Side-chain swaps in a nanobody against a sporulation related domain-containing protein

The target is a sporulation related domain-containing protein from Pseudomonadota, possibly a single domain of it, with this sequence: MQNTPAQSLGRYLITPLTRLTDSGQYAASVSIRRGMHDRIFRLIPRFDSAANAERYALAQGQHFVLNNQLA

Its site combined a strand, the loop after it, one face of a helix and the C-terminal tail. The starting binder was this 121-residue nanobody: QVQLQESGGGLVQAGGSLRLSCAASGTSFSILDAGWYRQAPGKEREFVAAITSGGITHYADSVKGRFTISRDNAKNTVYLQMNSLKPEDTAVYYCAVGALSLSSDESAIYWGQGTQVTVSS

Structure prediction before any mutation:
Amino acid sequence: MQNTPAQSLGRYLITPLTRLTDSGQYAASVSIRRGMHDRIFRLIPRFDSAANAERYALAQGQHFVLNNQLA
Amino acid sequence: QVQLQESGGGLVQAGGSLRLSCAASGTSFSILDAGWYRQAPGKEREFVAAITSGGITHYADSVKGRFTISRDNAKNTVYLQMNSLKPEDTAVYYCAVGALSLSSDESAIYWGQGTQVTVSS
Repeated sequence: MQNTPAQSLGRYLITPLTRLTDSGQYAASVSIRRGMHDRIFRLIPRFDSAANAERYALAQGQHFVLNNQLA
Repeated sequence: QVQLQESGGGLVQAGGSLRLSCAASGTSFSILDAGWYRQAPGKEREFVAAITSGGITHYADSVKGRFTISRDNAKNTVYLQMNSLKPEDTAVYYCAVGALSLSSDESAIYWGQGTQVTVSS
């Protein structure tokens, strides 16, 4: 599978993750890593394309880091 | 450990409006994003709208311009204002909430029991 672009933000590495669901729409998750610690956030929306899901996941990961929702 | 309580469904004439509410409660969790799905008879559950804790929204194309999602973070409540309702909006509407336990490295999505919305001609 593939290479989903990751983005650095400070000490965090944000990786959008997408999955084609049975309905034909894409689910989105975002991995947020700091050092060797990785957290996975499953997101609510569904998308008609992998690209839209990826963009949303990246934006949400940035939001979580900037708003200190990672503890 | 998140409990969701939905309200606001009912019967309405086409062109009318309804406002759905979903209150989240529980202990030791942080609410991330929240949204609504719906399921009409004989169809798969479909995404309707979502909103992040920071207020960023996303809508299914079929409801854009007619539905507005909002949230009150102080009350842990998410709202769906549904305007210009059509018979094809008839469905059971489910609240969905992404939440992270303060002691967990992985979030989960919690679902409400659903509230019926029926739009008549």

Numbering is sequential along each chain and follows no antibody scheme. All structures were modelled, so every effect on binding is a prediction and not a measurement.

At the start, binder L32 in CDR1 lay against target F41 and F64, while binder D33 and Y37 hydrogen-bonded to the backbone of target I44. CDR2 met the target's loop and helix. CDR3 followed the strand, where binder D105 formed a salt bridge with target R39. Each variant was built on and compared with the reference, the best design up to that point.

With L32->I/S53->H, predicted binding was improved. Binder I32 kept leucine's hydrophobic contacts with target F41 and F64. In CDR2, serine had hydrogen-bonded to target H63 and Q69, whereas histidine only grazed Q69 in this model. These contacts did not explain the gain. Both swaps entered the reference.

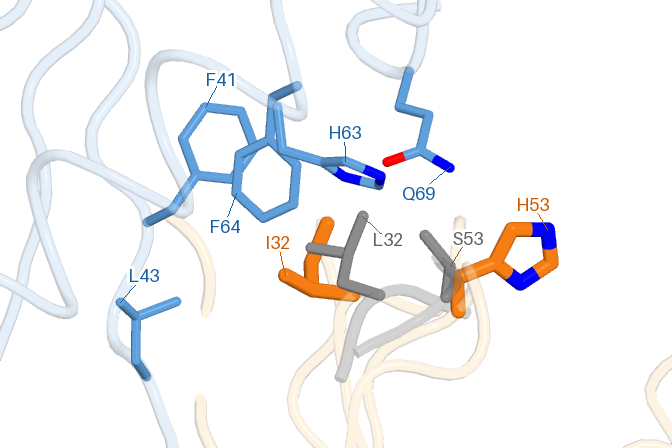
L32->I/S53->H beside target F41, H63, F64 and Q69, with old side chains in gray, new ones in orange and target residues in blue. Each close-up shows one of several predicted models, with close polar atoms joined by dashes; only those that persist from model to model count as bonds in the text.

S30->R/G98->N was predicted to boost binding. Binder S30 in CDR1 had no lasting partner, but arginine reached target Q69. In CDR3, glycine had only brushed target I44, whereas asparagine rested against it and hydrogen-bonded to the backbone of target R42. Binder D33 also gained a hydrogen bond to target Y56. Either longer side chain may have helped by reaching unused surface, and both were carried forward.

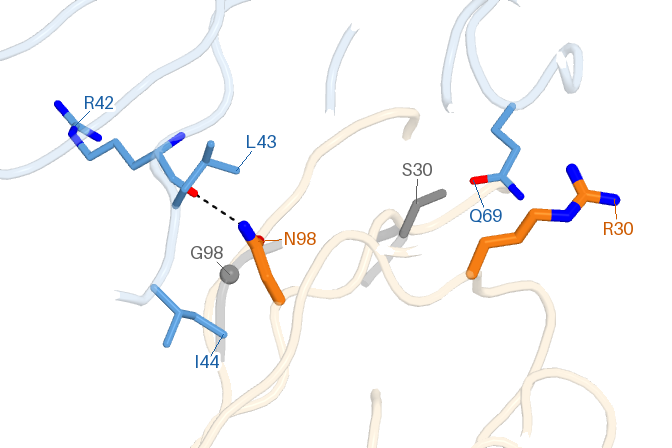
S30->R/G98->N with target R42, L43, I44 and Q69.

H58->F/S107->W gave a large predicted loss. Binder H58 in CDR2 had touched target F47 and Y56 and hydrogen-bonded to the backbone of target R46. Phenylalanine, whose ring cannot make that bond, lay against target P45 and F47. The tryptophan in CDR3 kept serine's contact with target F41 and added F64, and the pose shifted. The missing bond or the added bulk could have been responsible.

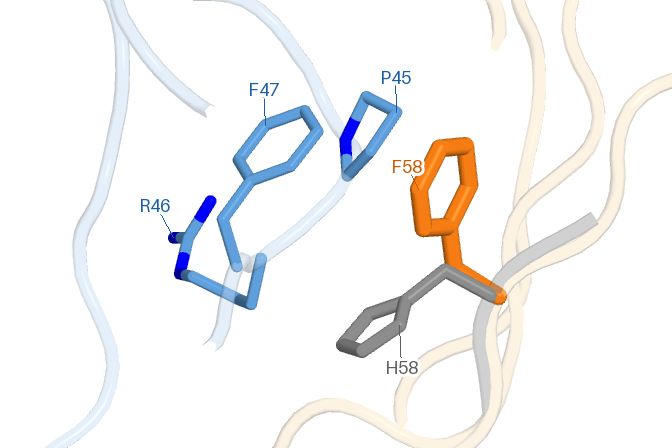
H58->F near target P45, R46 and F47, with the old binder laid onto the new pose.

Predicted binding was sharply reduced by D33->S/D105->Q. The variant could not be placed reliably, so its contacts were unknown. Binder D33 had hydrogen-bonded to target Y56 and the I44 backbone, and binder D105 had paired with target R39. Serine is shorter than aspartate and glutamine is uncharged, so either attachment may have failed.

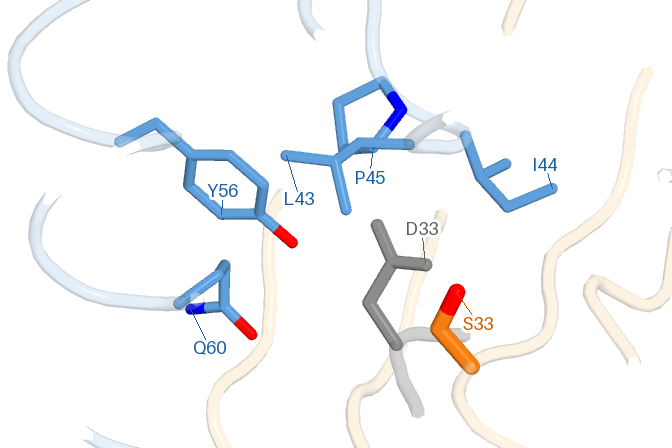
D33->S among target L43, I44, Y56 and Q60.

The modelled interface deteriorated with I32->L/D33->E. Leucine retained target F41 and F64 but gave up the contact with target Q60 that isoleucine made in the reference. Glutamate preserved aspartate's hydrogen bonds, though it no longer nestled against target Y56, and CDR2 lost contacts along the helix. Keeping the charge and the hydrophobic character was apparently not enough, which suggested that shape mattered here.

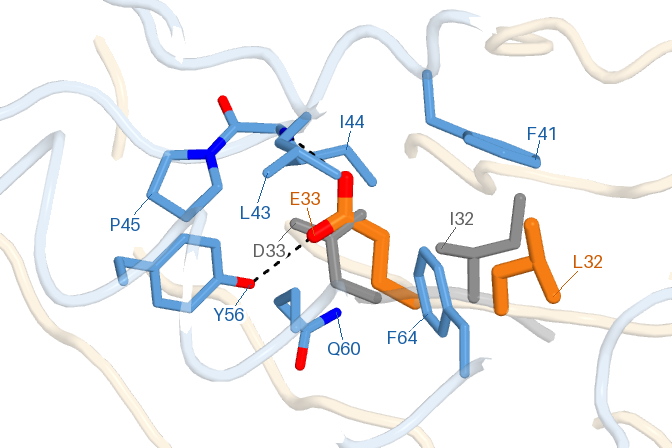
I32->L/D33->E with target F41, I44, Y56, Q60 and F64.

On its own, H58->D was predicted to impair binding severely. No dependable pose emerged. Aspartate has no ring to replace histidine's contacts with target F47 and Y56, and it may have put an unfavorable charge near the loop carrying target D48.

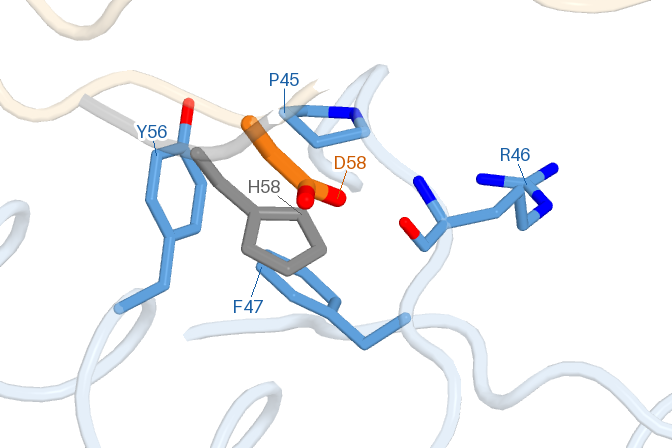
H58->D beside target P45, R46, F47 and Y56.

A large predicted loss followed I32->P/N98->S. Proline still touched target F41 and F64, and its backbone hydrogen-bonded to target Q60. Serine kept the bond to the backbone of target R42 but lost asparagine's contact with target I44. Binder H53 also lost bonds to target Q60 and H63 that it made in the reference. A constrained CDR1 or the smaller CDR3 side chain may have loosened the fit.

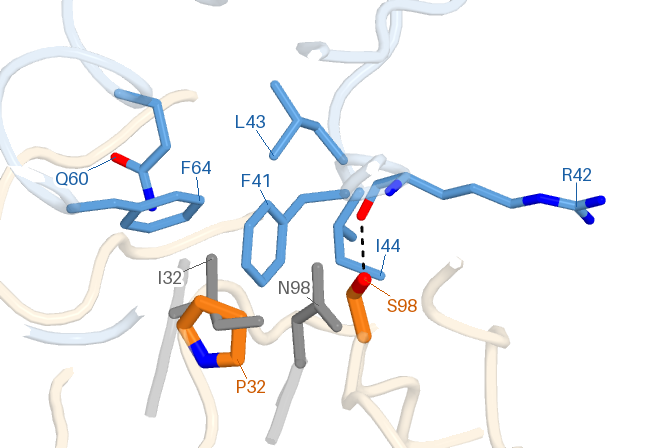
I32->P/N98->S with target F41, R42, I44, Q60 and F64.

I31->L/N98->Y was predicted to diminish binding greatly. Binder I31 in CDR1 had only skimmed target Q69, and leucine found no stable partner. Tyrosine lay against target F41 and R42, without asparagine's backbone bond to R42 or its contact with target I44. An aromatic ring may have been a poor exchange for a small polar group beside the strand, although the swaps were not separated.

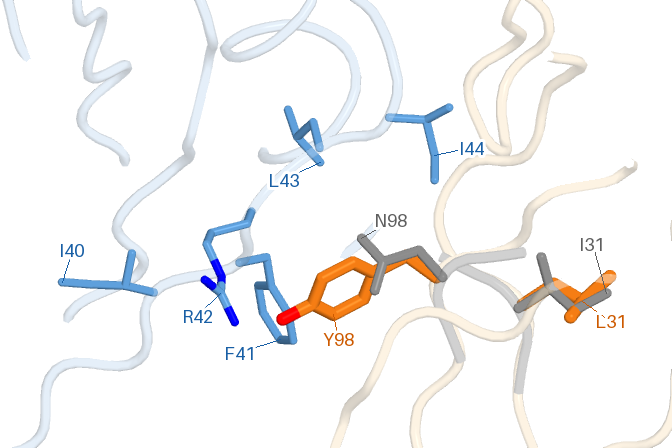
I31->L/N98->Y with target F41, R42, L43 and I44.

With A34->M alone, predicted binding was reduced. Like alanine, methionine at this CDR1 position made only marginal contact with target I44. Elsewhere, binder A50 traded target Y56 for I44, and binder H53 lost its bond to target Q60. The larger side chain probably acted indirectly, by changing how CDR2 sat.

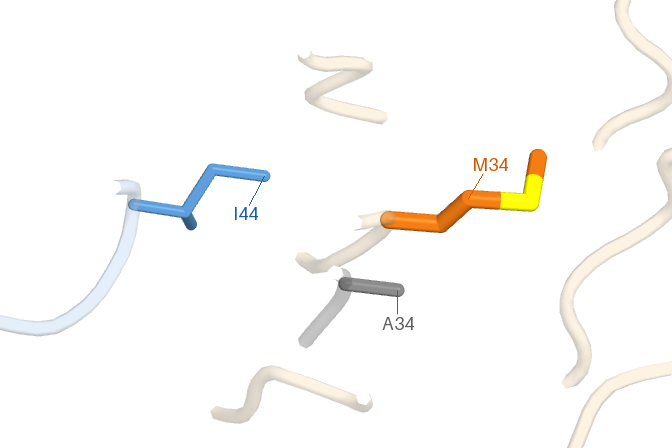
A34->M near target I44.

For A50->V/H53->Y, the modelled interface deteriorated badly, and no trustworthy placement was found. In the reference, binder A50 fitted against target P45 and Y56, and the ring of binder H53 hydrogen-bonded to target H63 and Q69. Both replacements were larger, so crowding in CDR2 was a plausible but unconfirmed cause.

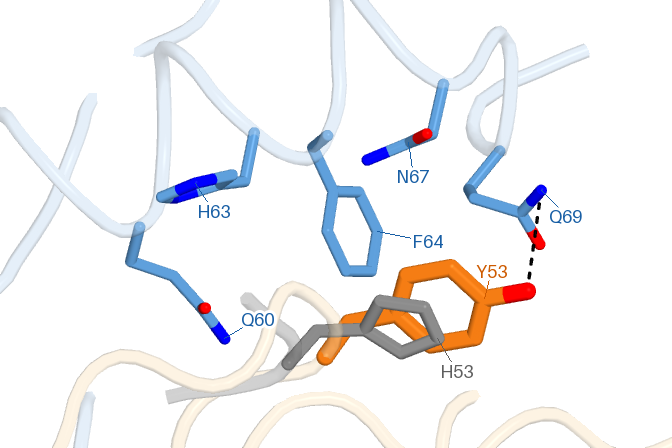
H53->Y among target Q60, H63, F64 and Q69.

I32->L/L100->S brought a large predicted loss. Binder L32 again met target F41 and F64 without reaching Q60. In CDR3, binder L100 had lightly touched target R39, F41, Q69 and L70, while serine made no lasting contact. That loose hydrophobic cover may have been worth more than it appeared, though the accompanying swap could have shared the blame.

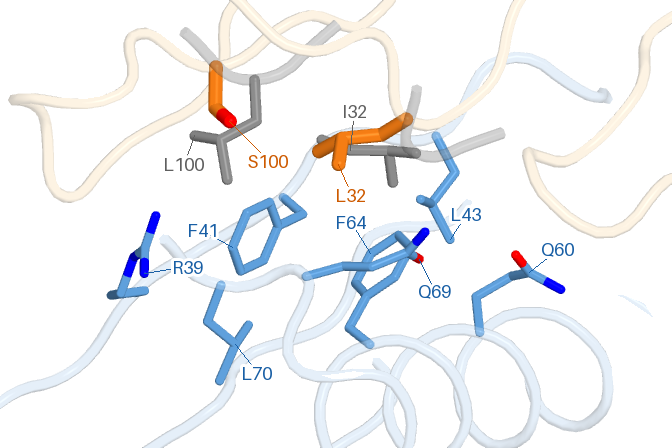
I32->L/L100->S with target R39, F41, Q60, F64, Q69 and L70.

The single swap T52->L was predicted to impair binding strongly. Leucine kept threonine's contacts with target Y56 and Q60 and added A59. Its CDR2 neighbors gave way, however: binder A50 lost target Y56, and binder H53 lost its bond to target Q60 and its packing against Q69. The longer side chain seemed to prop the loop away from the helix.

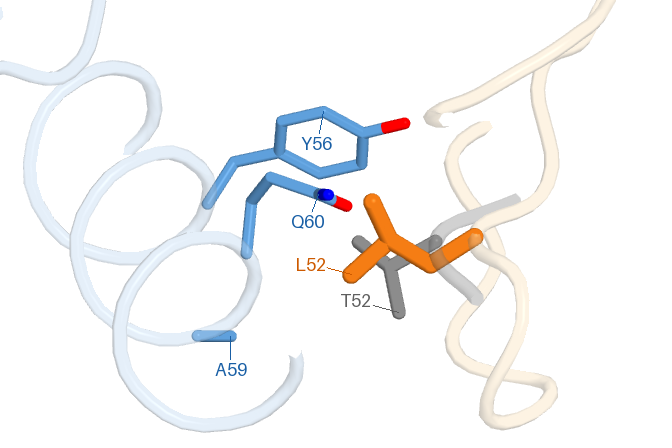
T52->L against target Y56, A59 and Q60.

Predicted binding was much reduced with I31->Y/D33->M. Tyrosine did not engage the target. Methionine touched target L43, I44 and Y56 as aspartate had, but lacked the hydrogen bonds to Y56 and the I44 backbone. This largely hydrophobic patch may have needed a partner for its polar groups, although the tyrosine's part was unknown.

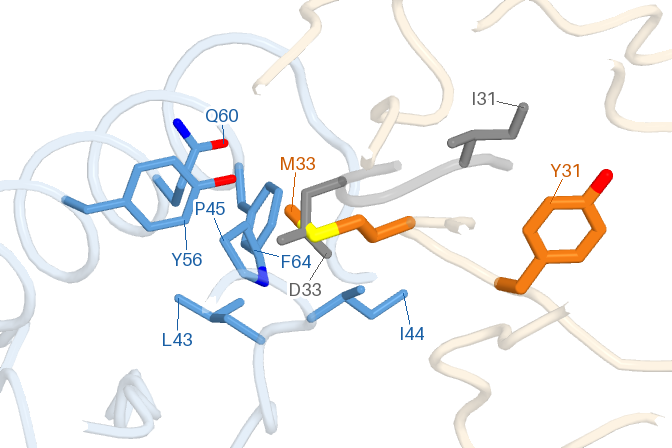
I31->Y/D33->M with target L43, I44, Y56 and F64.

I32->D/H53->S was predicted to diminish binding steeply. Aspartate kept only target F64 among isoleucine's partners, losing F41 and Q60. Serine lost histidine's hydrogen bonds and scarcely reached target Q69. Placing a charge beside aromatic rings is generally costly, and either this or the shortened CDR2 side chain could have accounted for the result.

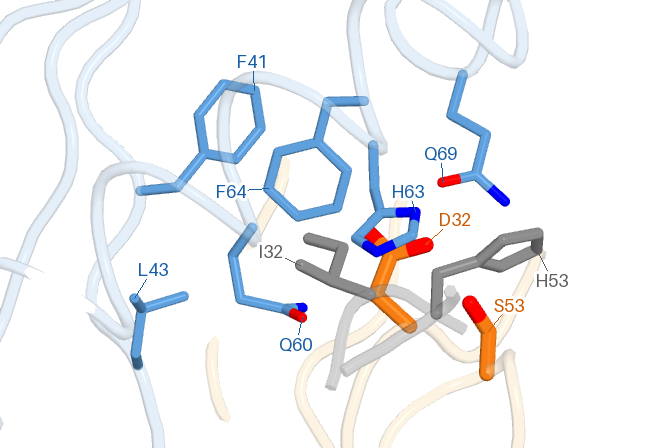
I32->D/H53->S beside target F41, Q60, H63, F64 and Q69.

I31->Y/N98->Q produced a predicted loss. Tyrosine again found no steady partner. Glutamine kept the bond to the backbone of target R42 but not the contact with target I44, and binder D33 lost its bond to the I44 backbone while gaining one to target Q60. The longer amide may have disturbed this local network.

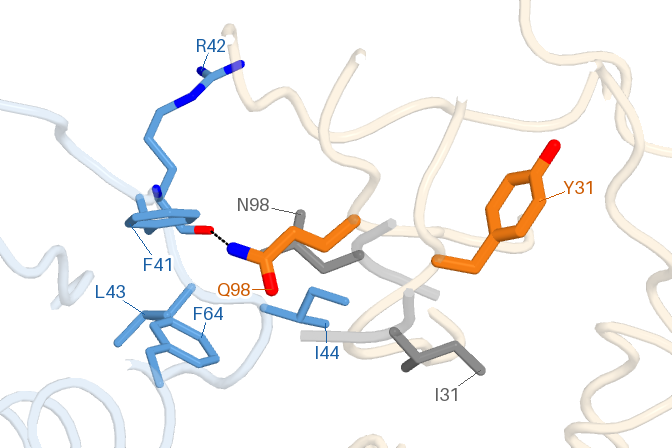
I31->Y/N98->Q with target F41, R42, I44 and F64.

The modelled interface deteriorated severely with N98->L/D105->S. The pose was too uncertain to yield contacts. Leucine's side chain cannot hydrogen-bond to the backbone of target R42, and serine cannot form a salt bridge with target R39, so CDR3 plausibly lost its hold on the strand.

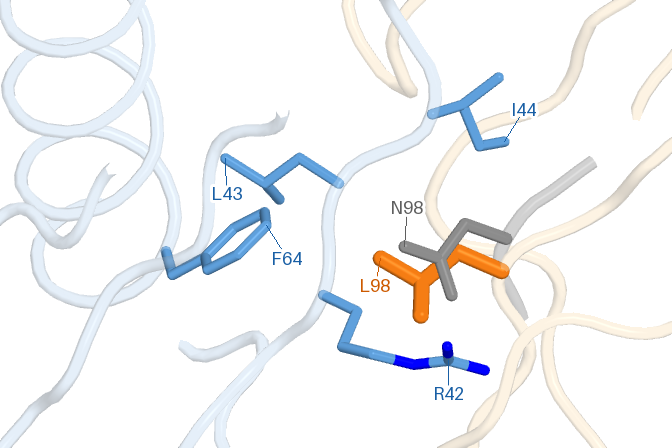
N98->L near target R42, L43, I44 and F64.

With D33->E/D105->S, predicted binding was greatly reduced. Glutamate again kept the hydrogen bonds but lost packing against target Y56. Serine hardly touched target R39, and the salt bridge was gone. Every variant that removed binder D105 showed a large predicted loss, which pointed to the charge pair, although each also carried another swap.

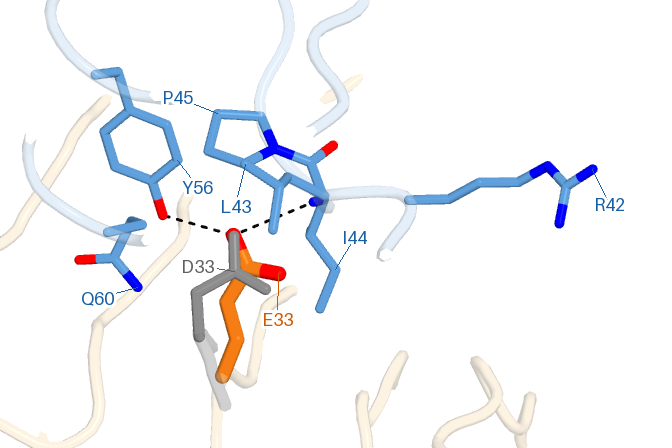
D33->E among target L43, I44, Y56 and Q60.

A96->S was predicted to improve binding. At the base of CDR3, serine sat against target I44 just as alanine had. The gain belonged to this swap alone, but no new contact explained it. The serine was kept.

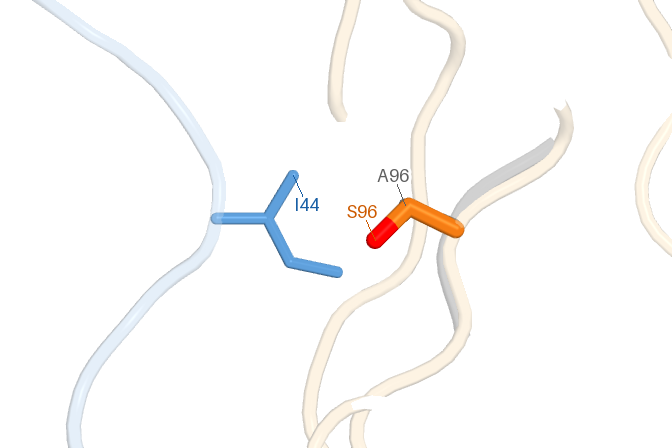
A96->S beside target I44.

The best design overall was S30->R/L32->I/S53->H/A96->S/G98->N, with a confidently modelled interface and a large predicted gain over the start. Its sequence was: QVQLQESGGGLVQAGGSLRLSCAASGTSFRIIDAGWYRQAPGKEREFVAAITHGGITHYADSVKGRFTISRDNAKNTVYLQMNSLKPEDTAVYYCSVNALSLSSDESAIYWGQGTQVTVSS

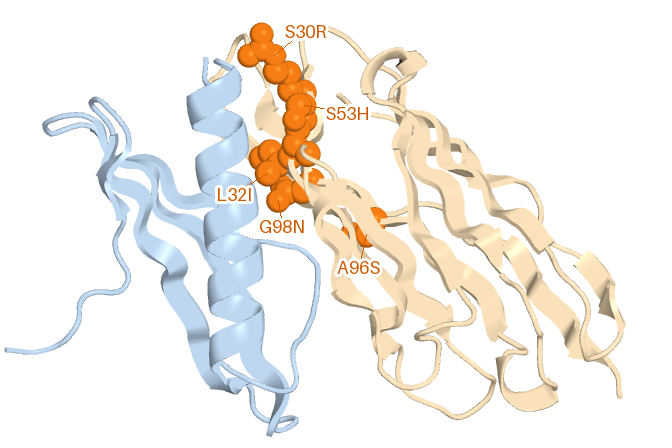
The whole final complex, with the target in pale blue, the binder in pale orange and side chains that differ from the start as orange spheres.

The predictions favored a binder that covered the target's hydrophobic residues while hydrogen-bonding to the backbone beside them. Around target R42, I44 and Y56, that meant short polar side chains, binder D33 and N98, supported by Y37 and the small S96. Target F41 and F64 suited the branched hydrophobic I32 of the binder, with L100 also against F41. Target R39 suited an acid at binder position 105, and target Q69 was reached by the long binder R30. In CDR2, the predictions favored compact A50 and T52, with histidines at 53 and 58 supplying both ring contact and hydrogen bonds, to target H63 and the R46 backbone respectively.

The clearest things to avoid, each predicted from a single swap, were the bulk of methionine at binder position 34 or leucine at 52, and an acid at 58. Paired swaps argued less directly against lengthening, shortening or removing the polar groups of binder D33 and N98, neutralizing D105, putting proline or a charge at 32, shrinking L100, or enlarging positions 50, 53 and 107. Larger side chains that added a contact while displacing their neighbors' contacts generally went with weaker predicted binding.